# A nanobody against a RiboL-PSP-HEPN domain-containing protein

The target was a RiboL-PSP-HEPN domain-containing protein from Pseudomonadota.

Target sequence: MKMIPVTYINRNTSALTVCFNKANKPLLTLLYAKLVIIEIGGWVEMSMDDLIERAGKKIKDPKNVKVLEQDIRRNSGFQYDTNFRPLLIKVVGLVRVEQLEAKLDMVKHTKMKAALDMLKAARNSVAHTYVKNPSGGAVIAAPSVSITYFKDICDGLMNIESEMKKLKII

Starting nanobody, numbered sequentially along the chain: QVQLQESGGGLVQPGGSLRLSCIASGRTDSILFIGWFRQVPGKERTFVSGINWDGVPTYYVNSVKGRFTISRDRAKNTVYLQMNSLKPEDTAVYYCAALTDDGYYDYWGQGTQVTVSS

A model of the two together, with the target as the first chain:
């Protein structure tokens, strides 16, 4: 069984942090901090999509495979309650999701949801840094802060994956 | 345009402290970000610490985190770098630099020497 992969995200965020530490201009400092946020966001979305795809692996009818692929593609966020949970319910049913949630480590789950909220805010701030703003209102999280969000999210998703395996959802 | 002037450098023993100041003047309403950079002779200038002009967030490279603190006095258009627990490897010329909303220019101060030696 596959596990959520962390090799590339760890390598990429480490490389970007090195670039941030060695930046020789103010603009490069901010661009590397921005890139760390973008990389982590992409990893979270792909990891959540992977879990949903694995939960739906037994879907065989081509029409239903297409529906699942479209639902995943249309899911434009990475919040647990508003993005991941509704899609998982669609694939495995509310009864199975209730069973899953009863087994989760609630400390890890609470930390993950808080970190997902903070990552959403950080990614929204990154979206605004391109637009010229005379007040300088853009807030770009430092790489060390973004990596803290990554670690909490990773812990929570790995706990979800582990409990999904125990329940034979994946 | 934006002008930057550093001060506060000097000679200090290992474990000592210094506070660097970067005073901004001119079109300071155009400033988005102020960063401190340092350069050892024969090497590239590298980032140390930075702050958005609104005062948050702050940024630090790993080698200075926990020892250096960056802050801003909005009334004086001044950014400070408080440097504690100084080490010989912190010896460098320290420059402040501003990123402004025109995006094409970085504005730099003249630099201030920090020497950490027995």
């Amino acid at each position: 069984m596959k596990m959520i992969p962390v090799t590339y995200i760890n390598r990429n965020t480490s490389a970007l942090t090195v670039c941030f530490n060695k930046a020789n201009k103010p603009l490069l400092t901010l661009l590397y901090a921005k890139l760390v946020i973008i990389e982590i966001g992409g990893w979270v979305e792909m990891s959540m999509d992977d879990l949903i795809e694995r939960a739906g692996k037994k879907i065989k009818d081509p029409k239903n495979v297409k529906v699942l692929e479209q639902d995943i593609r249309r899911n434009s966020g990475f919040q647990y309650d508003t993005n991941f949970r509704p899609l998982l319910i669609k694939v495995v049913g509310l009864v199975r999701v209730e069973q899953l949630e009863a087994k989760l480590d609630m400390v890890k789950h609470t930390k993950m949801k808080a970190a997902l909220d903070m990552l959403k805010a950080a990614r929204n701030s990154v979206a605004h840094t391109y637009v010229k703003n005379p007040s300088g209102g853009a807030v770009i999280a430092a790489p060390s802060v973004s990596i803290t969000y990554f670690k909490d999210i990773c812990d929570g998703l790995m706990n979800i994956e582990s409990e999904m395996k125990k329940l034979k959802i994946i | 345009q934006v002008q930057l002037q550093e001060s506060g450098g000097g000679l200090v023993q290992p474990g000592g402290s210094l506070r660097l100041s970067c005073i901004a003047s001119g079109r300071t309403d155009s400033i988005l970000f102020i960063g401190w950079f340092r350069q050892v002779p024969g090497k590239e200038r590298t980032f140390v610490s930075g702050i958005n002009w609104d005062g948050v967030p702050t940024y630090y490279v790993n080698s200075v985190k926990g020892r250096f603190t960056i802050s801003r006095d909005r009334a004086k258009n001044t950014v400070y770098l408080q440097m504690n627990s100084l080490k010989p490897e912190d010896t460098a010329v320290y420059y402040c630099a501003a990123l402004t909303d025109d995006g094409y220019y970085d504005y730099w101060g003249q630099g201030t020497q920090v020497t950490v030696s027995s």

All structures and binding outcomes here were computed, not measured.

## CDR2 and CDR3

The first step was D54S/A98Y/L99W. Binder Leu99 rested on target Leu27, while Asp54 only grazed target Gly136 and Gly137, and Ala98 target Pro26. With these mutations, predicted binding came out far weaker than for the starting sequence. No reliable pose emerged; adjacent aromatics may have crowded CDR3.

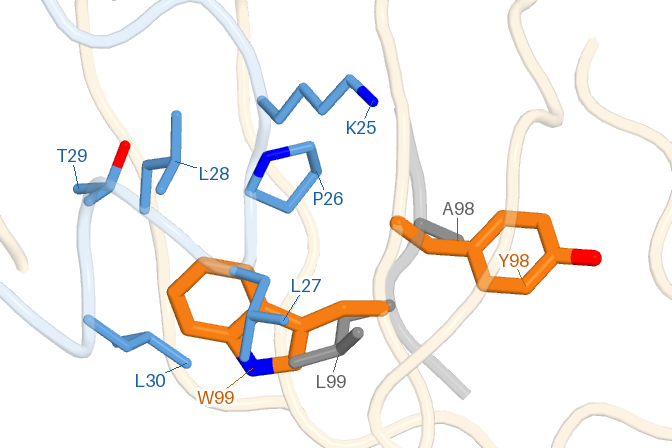
L99W and A98Y, overlaid on the parent pose near target Pro26 and Leu27, with old side chains gray, new ones orange and target residues blue. In every panel, a dashed line is a polar contact in that particular model; the text follows the consensus of the predictions, so the two can differ.

P57I/D101S/D106G replaced binder Pro57, which lay against target Val139, and aspartates that brushed target Lys132 (Asp101) and target Lys25 and Pro26 (Asp106). This sharply lowered predicted affinity. The nanobody could not be placed with confidence, leaving the cause open.

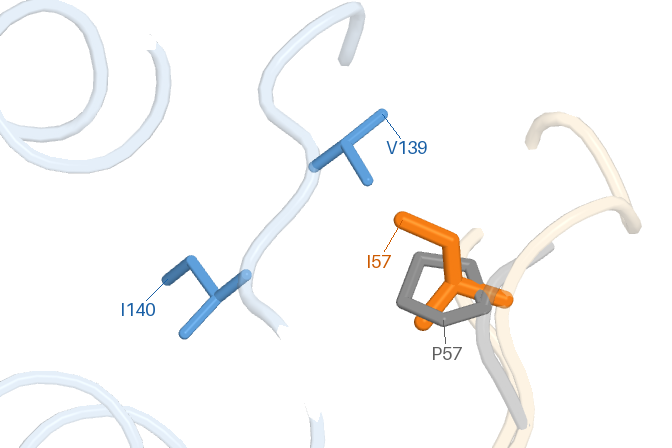
P57I, overlaid on the parent pose beside target Val139 and Ile140.

Y59W/A98Q/D101Y changed the peripheral Ala98 and Asp101 along with binder Tyr59, which contacted target Phe20, Leu30, Ile140 and Ala142 and hydrogen-bonded to the Ile140 backbone. Against the parent sequence, the prediction was far worse. There was no dependable pose, though tryptophan may have been too large for the tyrosine's site.

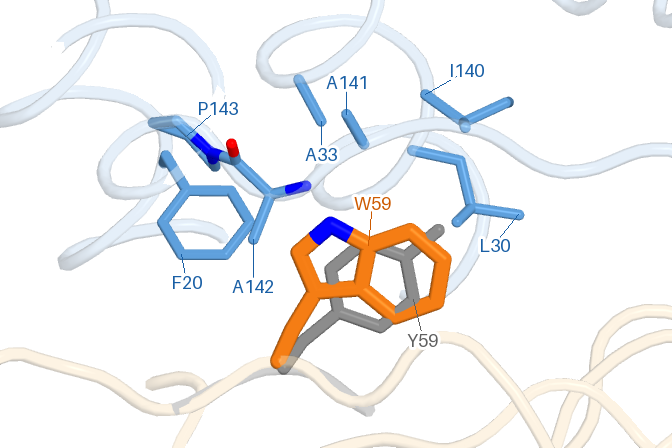
Y59W, overlaid on the parent pose among target Phe20, Leu30 and Ile140.

T58M/L99W/D106W enlarged binder Thr58, Leu99 and Asp106, which lay by target Ala142, Leu27 and Pro26 respectively. The nanobody ended up binding much worse in the model, again without a convincing pose. Bulk near target Pro26 and Leu27 was a plausible cause, but Trp99 was never tested alone.

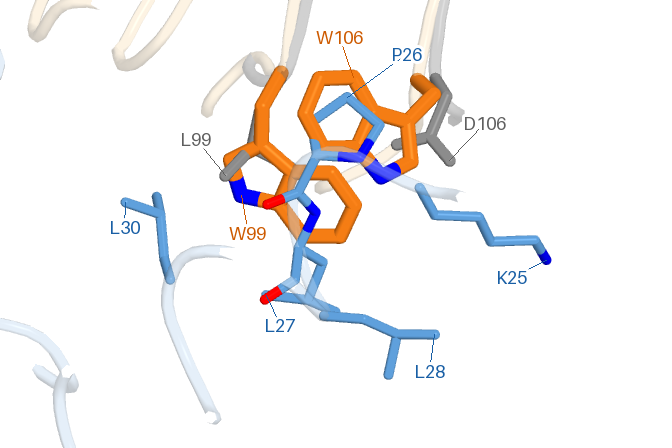
L99W and D106W, overlaid on the parent pose near target Lys25, Pro26 and Leu27.

## Around the target helix at Pro26

In F33Y/Y105T, binder Phe33 of CDR1 had been packing against target Pro26 and Leu30, whereas Tyr105 had no steady contact. Introducing the pair was predicted to raise binding, and this became the parent sequence. Tyr33 kept the packing and hydrogen-bonded to target Thr29. Binder Arg45 also bonded to the backbone of target Asn24, and binder Tyr104 met target Leu27. The added hydroxyl probably helped by finding a polar partner, though Thr105 may have contributed indirectly.

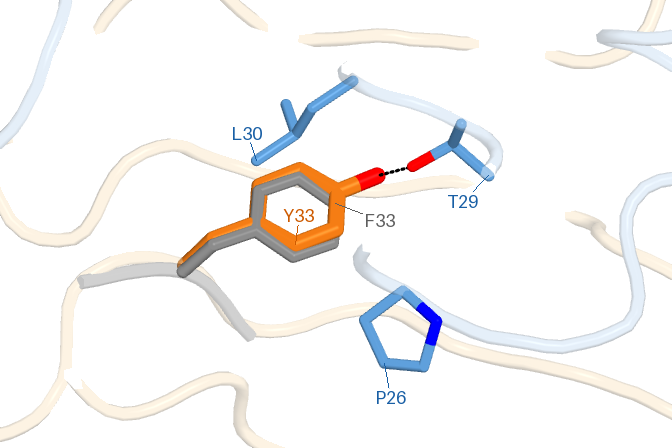
F33Y beside target Pro26, Thr29 and Leu30.

Next came N52F/G55S/D106E. Binder Asn52 had hydrogen-bonded to the backbone of target Ala138, Gly55 had no lasting contact, and Asp106 now leaned on target Pro26. Predicted binding came out stronger than for the parent sequence, and all three mutations were carried forward. Phe52 packed against target Leu30 and Ile140, while Ser55 took over the Ala138 bond. The longer Glu106 lay along target Lys25 and Pro26 and bonded to the Leu27 backbone, plausibly because a carboxylate suits the exposed amides at a helix's start. Binder Leu32 gained target Tyr130, although Tyr33 and Tyr59 left target Leu30 and Tyr104 left target Leu27. No one mutation could be credited.

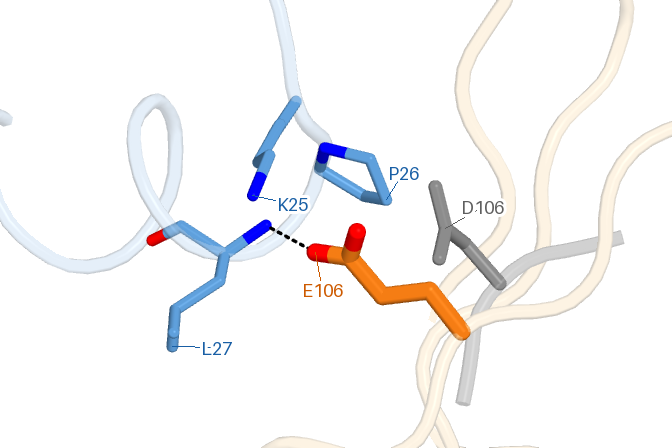
D106E beside target Lys25, Pro26 and Leu27.

## The binder's tyrosines and their neighbours

Y59F/G103R removed the hydroxyl of binder Tyr59, still bonded to target Ile140, and replaced Gly103, which skimmed target Leu27 and Tyr130. The effect was to lower predicted affinity. Phe59 remained well packed but lacked the hydrogen bond, and Arg103 found no stable partner. Packing alone may not have made up for that bond.

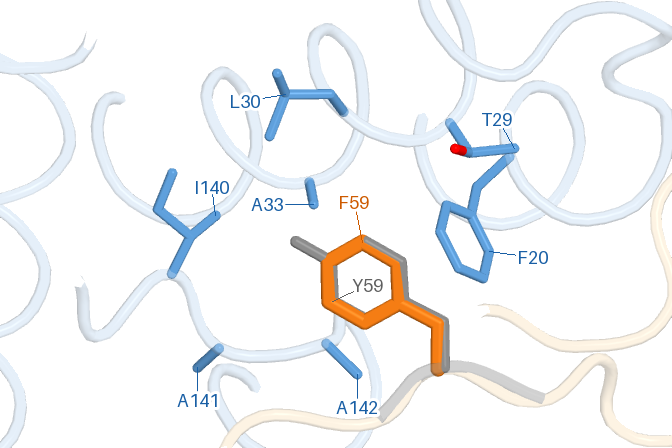
Y59F among target Phe20, Ala33, Ile140 and Ala142.

Y33F/S55G/E106S altered the binder residues hydrogen-bonded to target Thr29, Ala138 and Leu27 respectively. Relative to the parent sequence, computed binding was far worse. Phe33 packed against target Pro26 and Leu30, but Gly55 lost touch and Ser106 only grazed target Pro26. The combined loss of polar anchors was the likely reason.

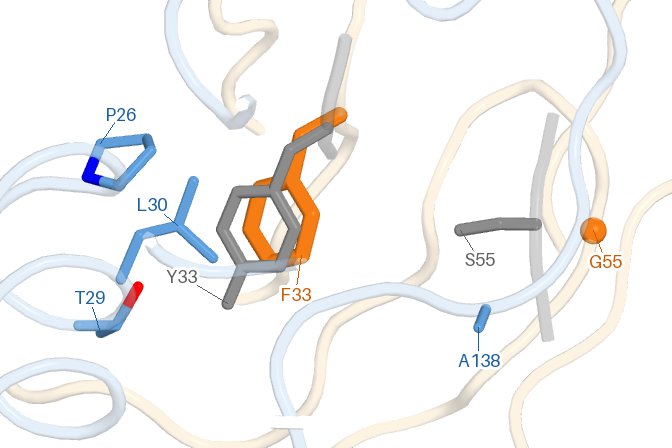
Y33F and S55G with target Pro26, Thr29, Leu30 and Ala138.

Y33T/G103Y took away the binder ring lying on target Pro26 and added one at the lightly engaged Gly103. The nanobody ended up with much poorer predicted binding. Thr33 scarcely reached target Pro26 and made no bond to Thr29, while Tyr103 held no contact. Threonine's hydroxyl presumably sat on too short a side chain.

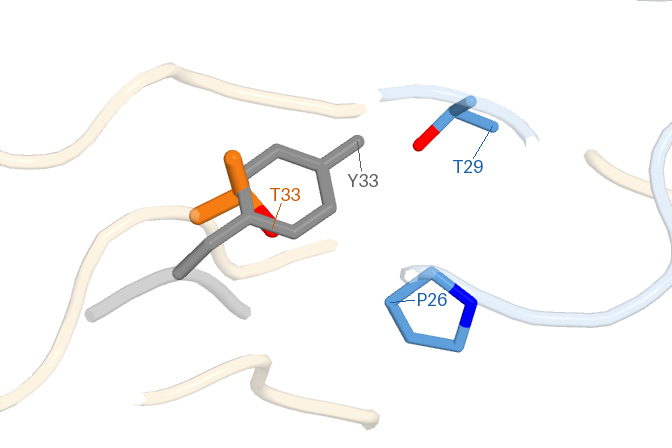
Y33T near target Pro26 and Thr29.

F52Q/Y59F changed binder Phe52, which covered target Leu30 and Ile140, and Tyr59, bonded to the Ile140 backbone. Introducing both was expected to lower binding greatly. Gln52 now bonded to that backbone and Phe59 packed broadly, but binder Ser55 let go of target Ala138. The new bond apparently could not replace the original arrangement of CDR2.

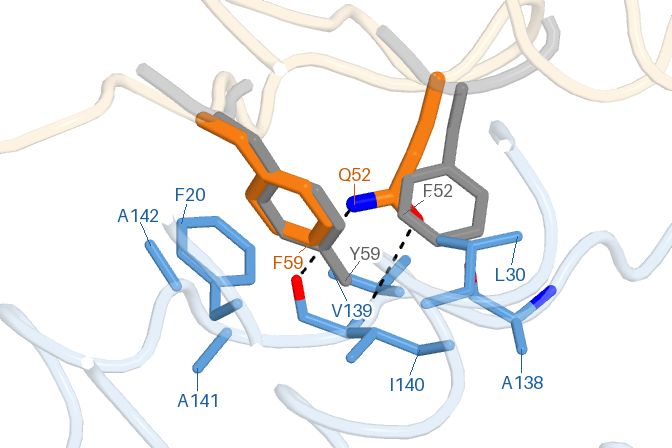
Y59F and F52Q near target Phe20, Leu30, Ala138 and Ile140.

Y33I/P57T/G103D replaced binder Tyr33 on target Pro26 and Thr29, Pro57 on target Val139 and Ile140, and the marginal Gly103. Modelled binding came out far weaker than for the parent sequence. Ile33 contacted target Leu30 instead, Thr57 only brushed the proline's partners, and Asp103 engaged nothing steadily. Looser holds on both the target's helix and its loop probably contributed.

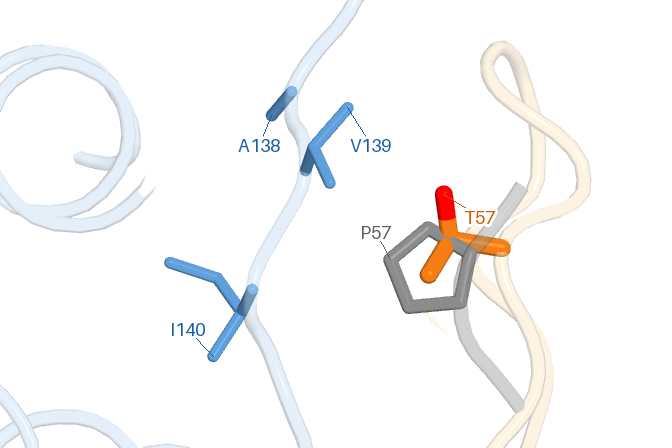
P57T beside target Ala138, Val139 and Ile140.

## The target loop from Tyr130 to Ala142

Y59R/D101I exchanged binder Tyr59, seated against target Phe20, Ala33 and Ala142, and Asp101, which in this parent sequence formed a salt bridge with target Lys132. This cut predicted affinity steeply. No trustworthy pose remained; putting a charge in a nonpolar site and removing the salt bridge could each have been costly.

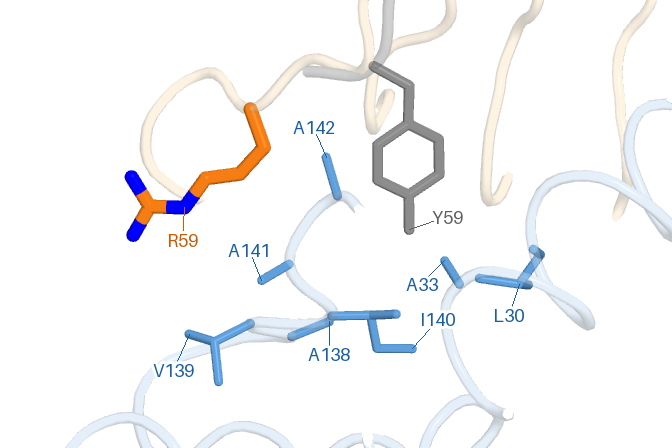
Y59R, overlaid on the parent pose near target Ala33, Ile140 and Ala142.

Y33F/D101S/E106D affected the binder's polar links to target Thr29, Lys132 and the Leu27 backbone. Compared with the parent sequence, the prediction was much worse. Those links all disappeared, although Phe33 and Asp106 still touched target Pro26. Aspartate kept the charge but, as earlier, seemed too short to reach the backbone.

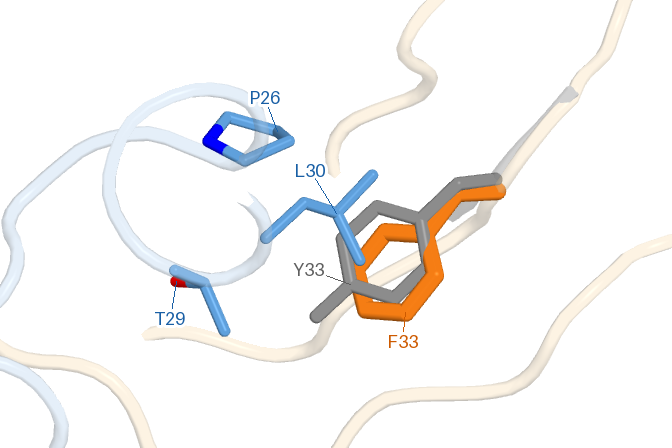
Y33F beside target Pro26, Thr29 and Leu30.

L32P/Y59L/D101T replaced binder Leu32 on target Tyr130, Tyr59 at target Phe20 and Ile140, and Asp101 at target Lys132. The nanobody ended up binding far worse in the model. With no credible pose, I could only suspect the lost tyrosine, the lost charge, or proline distorting CDR1.

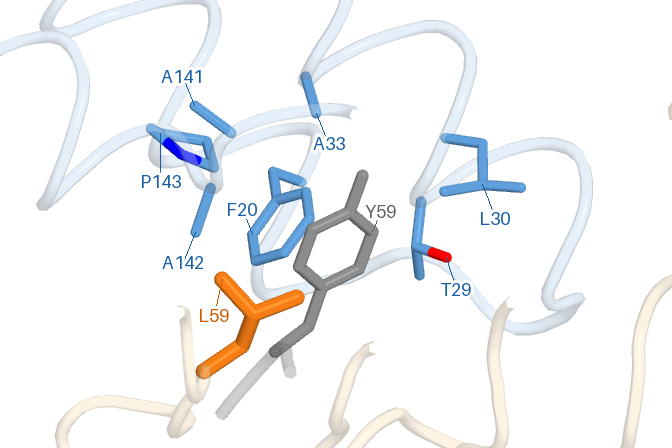
Y59L among target Phe20, Leu30, Ala33 and Ala142.

T58G/Y59F trimmed binder Thr58, in glancing contact with target Ala142, and Tyr59, bonded to target Ile140. Introducing them was predicted to weaken binding severely. Gly58 made no steady contact, Phe59 packed without the bond, and binder Ser55 and Pro57 lost packing against target Ala138 and Val139. Glycine may have loosened CDR2, compounding the missing hydroxyl.

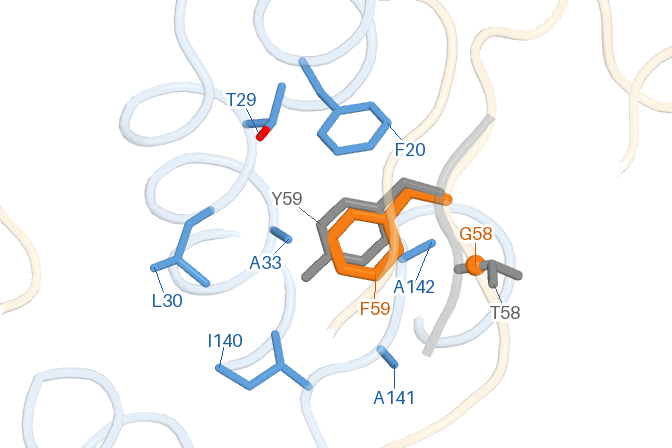
Y59F and T58G near target Phe20, Ile140 and Ala142.

## The whole interface

The best design carried F33Y/N52F/G55S/Y105T/D106E. Its predicted binding was far better than the starting nanobody's, with moderate confidence in the modelled interface.

Final sequence: QVQLQESGGGLVQPGGSLRLSCIASGRTDSILYIGWFRQVPGKERTFVSGIFWDSVPTYYVNSVKGRFTISRDRAKNTVYLQMNSLKPEDTAVYYCAALTDDGYTEYWGQGTQVTVSS

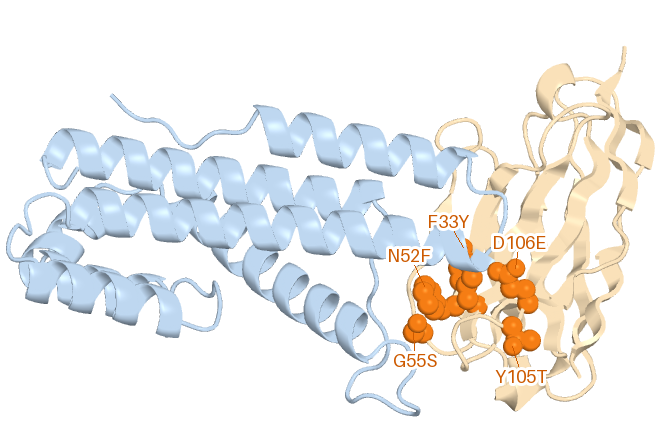
The final complex, with the target pale blue, the binder pale orange and side chains differing from the start as orange spheres.

The predictions favored aromatic packing secured by well-placed polar groups. At the target helix, that meant binder Tyr33 reaching target Thr29, Leu99 on target Leu27, and Glu106 reaching the Leu27 backbone. Along the target loop, they favored binder Phe52 and Pro57 for nonpolar packing, Ser55 and Tyr59 for backbone hydrogen bonds, and Asp101 opposite target Lys132. Binder framework residues, including Phe37, Arg45, Phe47 and Trp108, also carried the interface but were never varied.

Mutations always came in groups, so these preferences are inferences. The predictions argued against replacing Tyr33 or Tyr59, even with phenylalanine, removing the Asp101 charge, shortening Glu106, or adding bulk at binder positions 98, 99 and 103.